Interviewer: The target is the enamine deaminase RidA: MTISRSNPEGLHATPGYHHVTVVPAGRTAYLAGQCPLDPSGDLVGAGDLVLQVDQVVANTLVTLRSVGAGPEHVVRTVIYVASADRSALVSAWQRLTASPLSAAFSTASTLVGVAQLGYPGQLVELDVTAVLPD

The starting binder is a nanobody, numbered sequentially along its chain: DVQLVESGGGLVQPGGSLRLSCAASESISSNDYLAWYRQGPGEQRELVAVILSDGETYYADSVKGRFTISRDNAKNMVYLLMSNLRPEDTAVYYCNRNSGRPWGQGTQVTVSS

This is the structural model for those sequences.
């Protein structure tokens, strides 16, 4: 049985995610929140949401690869943006869905603005769950 | 800091091919991930391809199937092979290992009849 993604009738149209993702029994990887830090732990792209998203994309690809997974194996995302401005949320979504990680966002996804994230200057964080390939 | 110098751009007709090169000023380690970006006229810089330390590659949907990123750690080189080029691929192309590092001058690709 494979990963199934569906949009039931009676629900609003989405900008690329699916309302429901169903996963088979198997091994599941829960990624820690991916932050826009380089390998030394330094913030990349201070004050620049778009640059921070790019770093999170790269970090998420590395983390997925470490367990033999890729964007197509992602079954859940939560996207945190440190902003009260809805245009920042739209920008983060657009950047993520245009990136090399784009397949990850066809799954069940949540996009939310928050007051703060854990690292100084951090504007974006990505929480990803993936199922491992056979 | 490693400096990355892009080259290989030019004027090409739609459907054509180009190979871009990125020369690193210092050794690129087998553990670095590397990326190609592009910036079209009046647009934000777009992340189009990533290559991980183990050679695994990922592409934005806009270039998937037409572009191939590769690396040669022995020569300190990163490449982008572009095929079936379209007018919307017209941009300055940059390589970088993370988005916070200084950008090079880039190399111009112009796709026009």
């Amino acid at each position: 049985m494979t990963i199934s993604r569906s949009n039931p009738e009676g629900l609003h149209a989405t900008p690329g995610y699916h309302h429901v993702t169903v996963v088979p029994a198997g091994r599941t990887a829960y990624l820690a929140g991916q932050c826009p830090l380089d390998p030394s732990g330094d913030l990349v792209g201070a004050g620049d949401l778009v640059l921070q998203v790019d770093q999170v994309v790269a970090n998420t690809l590395v983390t997925l690869r470490s367990v033999g997974a890729g964007p197509e194996h992602v079954v859940r995302t939560v996207i945190y943006v440190a902003s009260a401005d809805r245009s920042a949320l739209v920008s983060a979504w657009q950047r993520l869905t245009a990136s090399p990680l784009s397949a990850a966002f066809s799954t069940a996804s949540t996009l939310v603005g928050v007051a703060q994230l854990g690292y100084p200057g951090q504007l974006v964080e990505l929480d990803v769950t993936a199922v491992l390939p056979d | 800091d490693v400096q990355l110098v892009e080259s290989g751009g030019g004027l090409v007709q739609p459907g054509g091919s180009l190979r871009l090169s990125c020369a690193a000023s210092e050794s690129i380690s087998s553990n670095d991930y590397l990326a190609w970006y592009r910036q079209g006229p009046g647009e934000q810089r777009e992340l189009v391809a990533v290559i991980l330390s183990d050679g695994e590659t990922y592409y934005a949907d806009s270039v998937k199937g037409r572009f191939t990123i590769s690396r040669d750690n022995a020569k300190n080189m990163v490449y982008l092979l572009m095929s079936n080029l379209r007018p919307e691929d017209t941009a300055v192309y940059y390589c970088n290992r993370n988005s916070g590092r200084p950008w090079g001058q880039g190399t111009q690709v112009t796709v026009s009849s």

Designer: Every structure and outcome here comes from computational prediction, and no binding has been measured.

Interviewer: The first mutant is T57G/N98V. The binder's Thr57, in CDR2, has no stable contact, and its Asn98, in CDR3, only grazes target Asp38, Val44 and Gln55. Does this raise, lower or preserve predicted binding?

Designer: It raises it, and this becomes the baseline. Gly57 makes no stable contact either, but Val98 rests against the target's helical Asp54, Gln55 and Ala58. A compact nonpolar side chain probably fits there better than an amide, though either mutation could contribute.

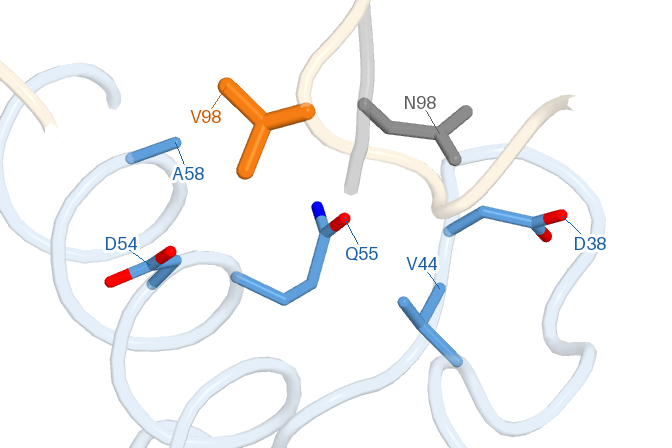
N98V near target Asp54, Gln55 and Ala58, with the old side chain gray, the new one orange and target residues blue. Here and below, any dashes link polar atoms that lie close in one sampled model; only those that persist from model to model count as bonds in the text.

Interviewer: Next is L34M/S99G/R101K. The binder's Leu34, in CDR1, and Arg101, in CDR3, have no lasting contact, while its Ser99 brushes target Val44 and Gln55. Is this a predicted downgrade?

Designer: No, an upgrade, and the baseline now carries both sets of mutations. Met34 and Lys101 stay off the target, and Gly99 skims target Val44 and Leu51. Elsewhere, binder Asp32 gains packing with target Val62, and binder Val98 with target Leu51. The benefit may be indirect, with the loops settling differently.

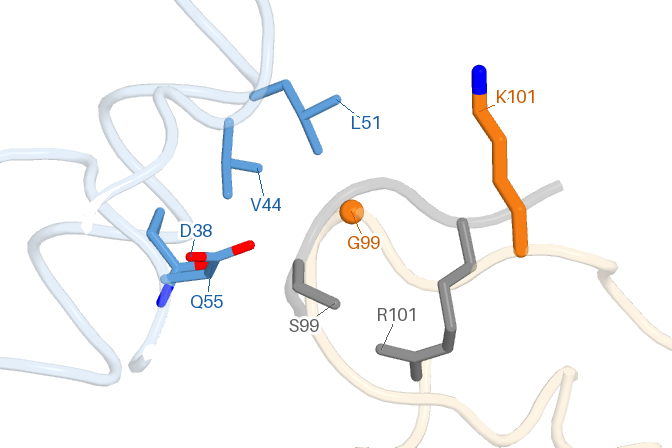
S99G and R101K, with target Asp38, Val44, Leu51 and Gln55.

Interviewer: In CDR2, binder Glu56 forms a salt bridge with target Arg65, and binder Tyr58 lies against target Leu61 and Pro71. Does E56D/Y58W reduce predicted affinity?

Designer: Yes, sharply, so the baseline stays. No reliable bound arrangement emerges. The shorter aspartate might fall short of the arginine, or tryptophan might crowd the site, but there are no contacts to judge by.

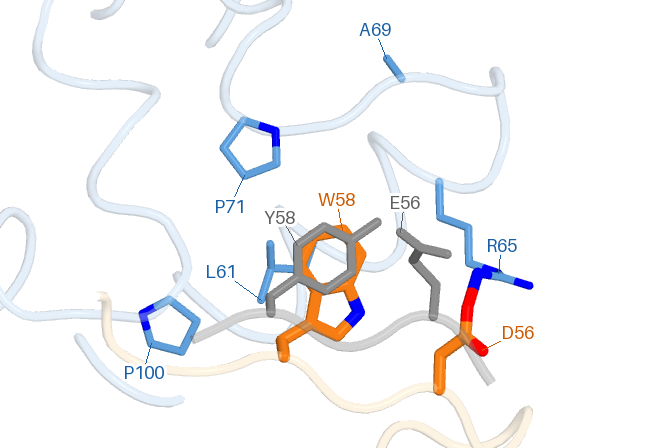
Y58W and E56D, with target Leu61, Arg65 and Pro71.

Interviewer: Summarise the predicted consequence of V50F/Y59V. Also in CDR2, binder Val50 sits against target Leu61 and Pro100, and binder Tyr59 lightly meets target Ser99 and Pro100.

Designer: Greatly reduced binding. Phe50 keeps target Leu61 but trades Pro100 for Ala58, while Val59 only grazes Pro100. Binder Lys101 gains a salt bridge to target Asp48, yet binder Leu52 loses its packing on target Leu61. The bulky ring may displace its neighbours.

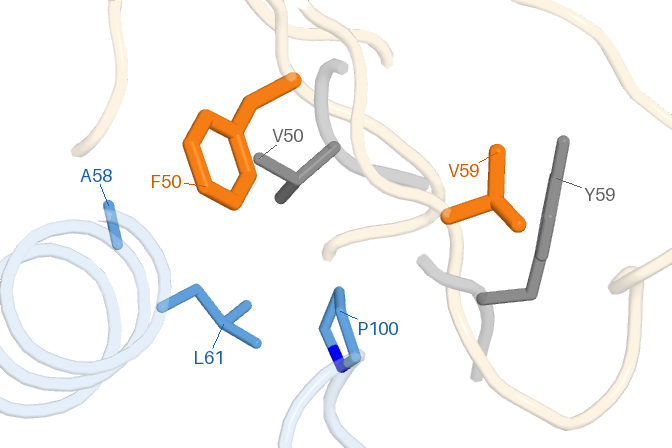
V50F and Y59V, with target Ala58, Leu61 and Pro100.

Interviewer: Binder Tyr33, in CDR1, hydrogen-bonds to target Gln55 and packs against Ala58, while binder Tyr59 is peripheral. Does Y33S/Y59K raise, lower or preserve predicted binding?

Designer: It lowers it. Ser33 merely brushes target Ala58 and Val62, and Lys59 remains peripheral. The binder's framework Tyr37 also loses its hydrogen bond and packing with target Asp54. Serine keeps a hydroxyl but probably lacks the reach to use it here.

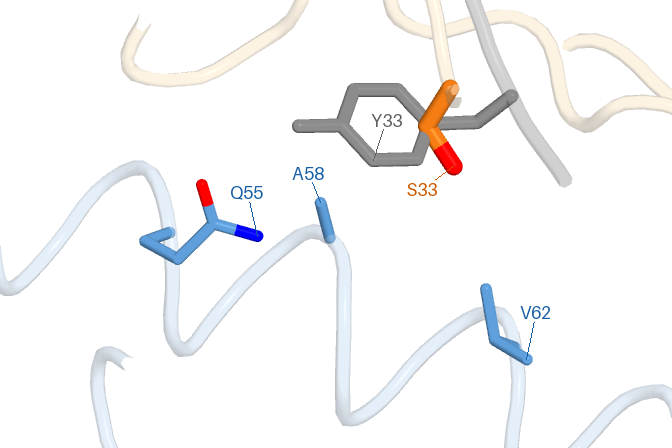
Y33S, with target Gln55, Ala58 and Val62.

Interviewer: Binder Leu52, in CDR2, lies across target Leu61, Val62 and Arg65, and binder Glu56 pairs with that arginine. Should L52T/E56G be considered a predicted downgrade?

Designer: Yes, a large one. Thr52 retains only target Val62, and Gly56 hardly reaches Arg65. Shrinking both side chains gives up nonpolar coverage and a salt bridge together, and either loss could matter.

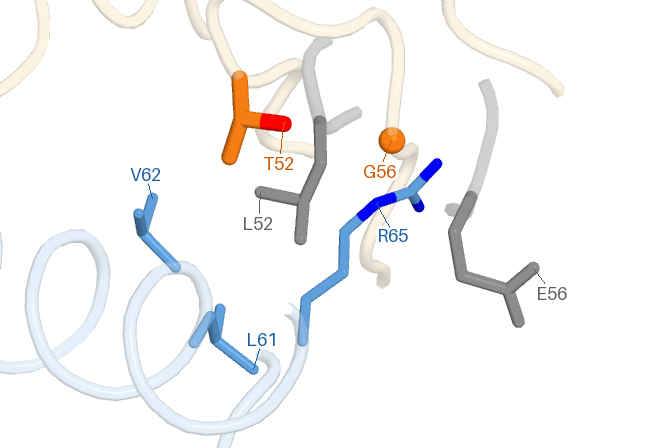
L52T and E56G, with target Leu61, Val62 and Arg65.

Interviewer: Now Y33A/Y58F/G99N. Binder Tyr33 engages target Gln55 and Ala58, binder Tyr58 covers target Leu61 and Pro71, and binder Gly99 skims target Val44 and Leu51. Does computed affinity fall?

Designer: Yes, considerably. Phe58 keeps its predecessor's packing, and Asn99 packs against target Val44 and Leu51 and hydrogen-bonds to the latter's backbone. But Ala33 has no stable contact, and binder Tyr37 lets go of target Asp54. Those losses are the likelier cause, although nothing isolates them.

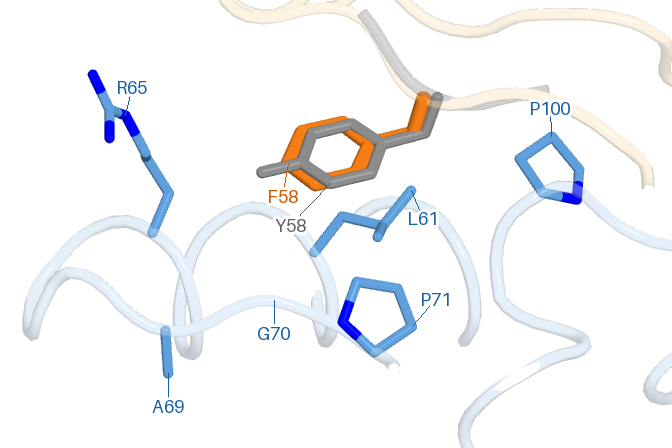
Y58F, with target Leu61, Arg65 and Pro71.

Interviewer: Binder Asp54, in CDR2, also forms a salt bridge with target Arg65, and binder Tyr59 grazes target Ser99 and Pro100. What is the predicted consequence of D54P/Y59S?

Designer: Much weaker binding. Pro54 has no lasting contact, and Ser59 just brushes target Pro100. Proline removes the negative charge and restricts the backbone, so it may both end the pairing and distort the loop.

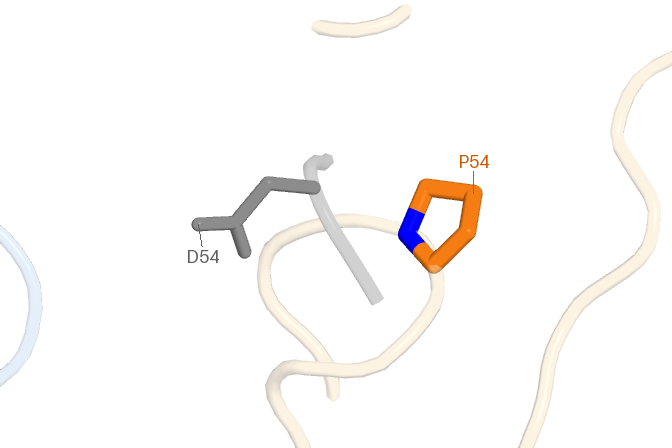
D54P, with the old binder laid onto the new pose and no target residue close enough to draw.

Interviewer: Binder Asp32, in CDR1, rests on target Val62, and binder Tyr58 on target Leu61 and Pro71. Which way does D32Y/Y58D move predicted binding, if at all?

Designer: Far down. Tyr32 lies against target Asp38 and Pro39 instead. Asp58 keeps target Leu61 and gains a salt bridge to Arg65, but gives up Pro71, while binder Val50 loses target Leu61. Another charge pair apparently cannot make up for the disturbed nonpolar packing.

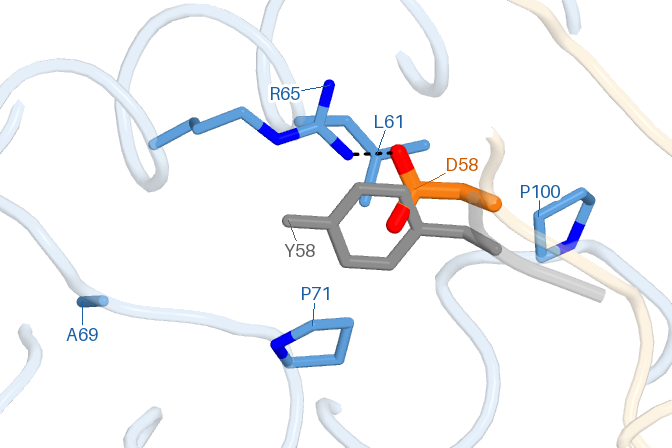
Y58D, with target Leu61, Arg65 and Pro71.

Interviewer: M34L/V98N restores two starting residues. Binder Met34 has no stable contact, while binder Val98 nestles against target Leu51, Asp54 and Gln55. Is this a predicted downgrade?

Designer: Yes, a severe one. Leu34 stays off the target, and Asn98 leaves the helix for target Pro39 in a loop. Binder Tyr37 loses its hydrogen bond to target Asp54, and binder Val50 loses target Pro100. Valine may help seat the whole binder, though position 34 could act indirectly.

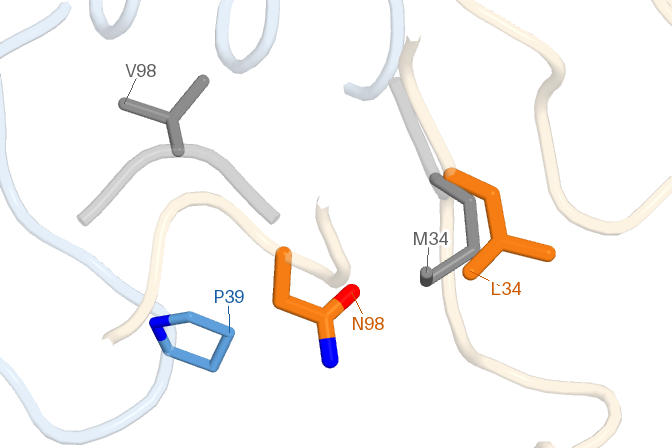
V98N and M34L, with target Pro39 and the old binder laid onto the new pose.

Interviewer: Binder Leu52 covers target Leu61, Val62 and Arg65, binder Asp54 pairs with that arginine, and binder Tyr58 meets target Leu61 and Pro71. Does L52F/D54Q/Y58M reduce expected affinity?

Designer: Yes, drastically, and the binder has no dependable placement. Added bulk at 52 and lost charge at 54 are plausible causes, but no contacts are available to tell the mutations apart.

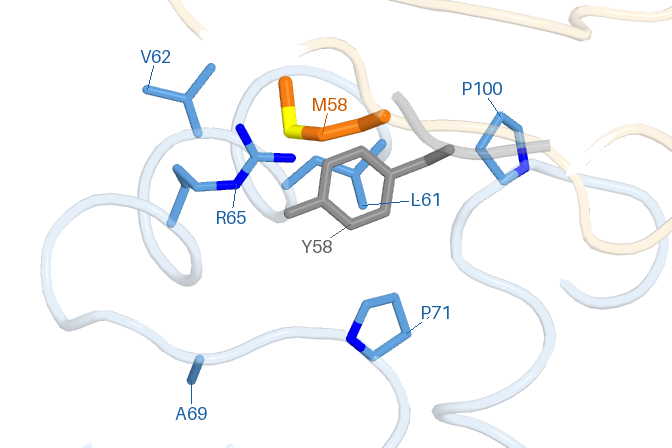
Y58M, with target Leu61, Arg65 and Pro71.

Interviewer: Summarise the prediction for Y33V/Y58M. Binder Tyr33 contacts target Gln55 and Ala58, and binder Tyr58 contacts target Leu61 and Pro71.

Designer: Reduced binding. Met58 keeps both partners, which suggests that a flexible nonpolar chain can cover this patch. Val33 still meets target Ala58 but cannot hydrogen-bond to Gln55, and binder Tyr37 again loses target Asp54. That casts suspicion on position 33 without clearing methionine.

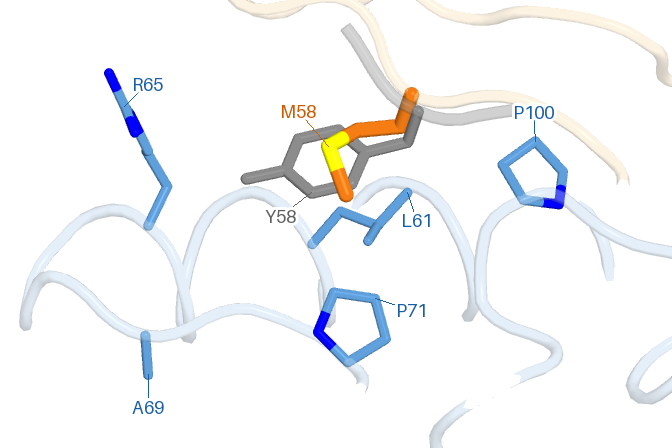
Y58M, with target Leu61, Arg65 and Pro71.

Interviewer: Binder Leu52 spans target Leu61, Val62 and Arg65, beside binder Asp54 and its salt bridge. Does L52P/D54Y raise, lower or preserve modelled binding?

Designer: It lowers it greatly, leaving no trustworthy complex to inspect. Proline could bend CDR2 out of shape, and tyrosine cannot supply the arginine's countercharge, but both explanations rest on chemistry alone.

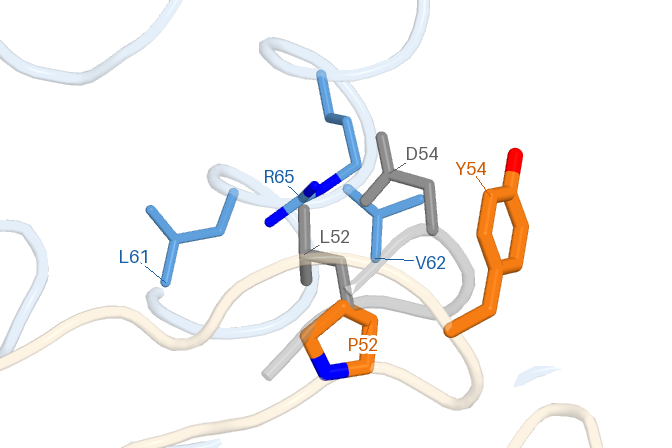
L52P and D54Y, with target Leu61, Val62 and Arg65.

Interviewer: V98N/G99S restores the starting pair in CDR3. Binder Val98 packs against target Leu51, Asp54 and Gln55, and binder Gly99 skims target Val44 and Leu51. Is that a predicted downgrade?

Designer: Yes, a downgrade. Ser99 packs against target Leu51 and hydrogen-bonds to its backbone, but Asn98 moves to target Val44, and binder Tyr37 loses its hydrogen bond to target Asp54. Both mutants that restore Asn98 lose its position's helix contacts, which strengthens the inference that valine matters.

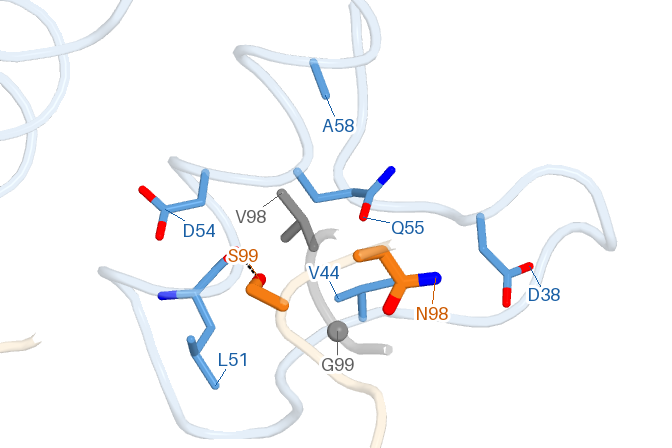
V98N and G99S, with target Val44, Leu51, Asp54 and Gln55.

Interviewer: Binder Asp32 meets target Val62, binder Val50 meets target Leu61 and Pro100, and binder Tyr59 grazes target Ser99 and Pro100. Does D32W/V50W/Y59W reduce predicted affinity?

Designer: Yes, it reduces it, and the binder shifts. Trp32 has no stable contact, Trp50 adds target Ala58 to its old partners, and Trp59 brushes target Arg65 and Pro100. Binder Leu47 loses target Asp54, and binder Leu52 loses target Leu61. As with phenylalanine, a large ring at 50 may push its neighbours away.

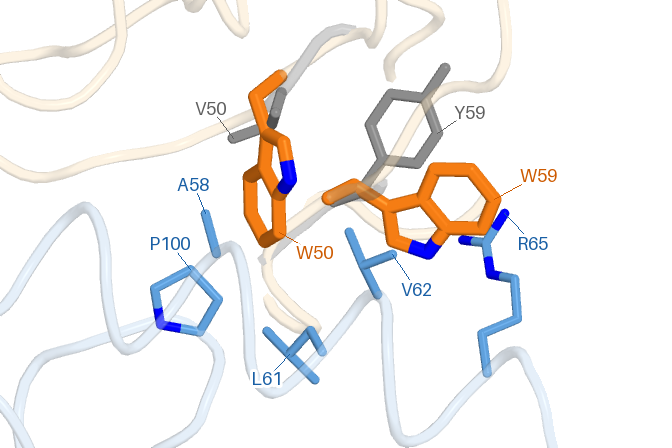
V50W and Y59W, with target Ala58, Leu61, Arg65 and Pro100 and the old binder laid onto the new pose.

Interviewer: Which design comes out best overall?

Designer: The second mutant, carrying L34M/T57G/N98V/S99G/R101K. It is predicted to bind far better than the start, with a confidently modelled interface.

Its sequence is: DVQLVESGGGLVQPGGSLRLSCAASESISSNDYMAWYRQGPGEQRELVAVILSDGEGYYADSVKGRFTISRDNAKNMVYLLMSNLRPEDTAVYYCNRVGGKPWGQGTQVTVSS

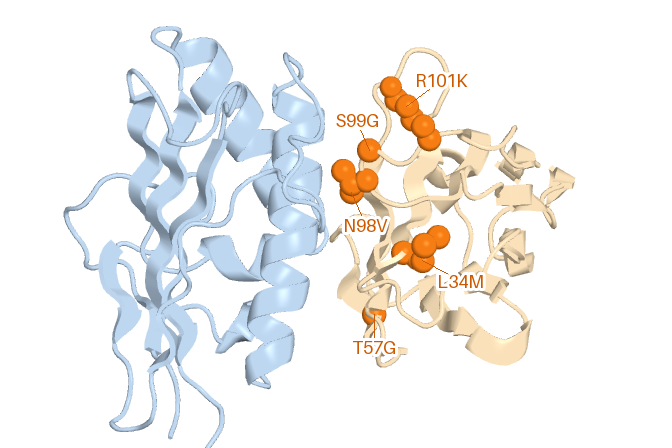
The final complex, with the target pale blue, the binder pale orange and side chains that differ from the start shown as orange spheres.

Interviewer: What does this target want from a binder?

Designer: The predictions favor close packing along the target helix from Leu51 to Arg65. On the binder, that means a compact nonpolar valine at 98 against target Leu51, Asp54 and Gln55, and tyrosines at 33 and 37 that hydrogen-bond to target Gln55 and Asp54 respectively. Around target Leu61, they favor the binder's small Val50, aliphatic Leu52 and a broad, largely nonpolar side chain such as Tyr58. The binder's acidic Asp54 and Glu56 pair with target Arg65. The framework contributes too, with binder Leu47 against target Asp54 and Pro100, and binder Arg45 and Asp61 hydrogen-bonding to target Arg95 and Ser102.

The predictions disfavor shrinking binder position 33, large rings at 50, prolines at 52 or 54, loss of the acidic groups, and asparagine at 98. Because mutations always come in groups, these preferences are inferences. New hydrogen bonds or salt bridges do not rescue the mutants that disturb the existing packing.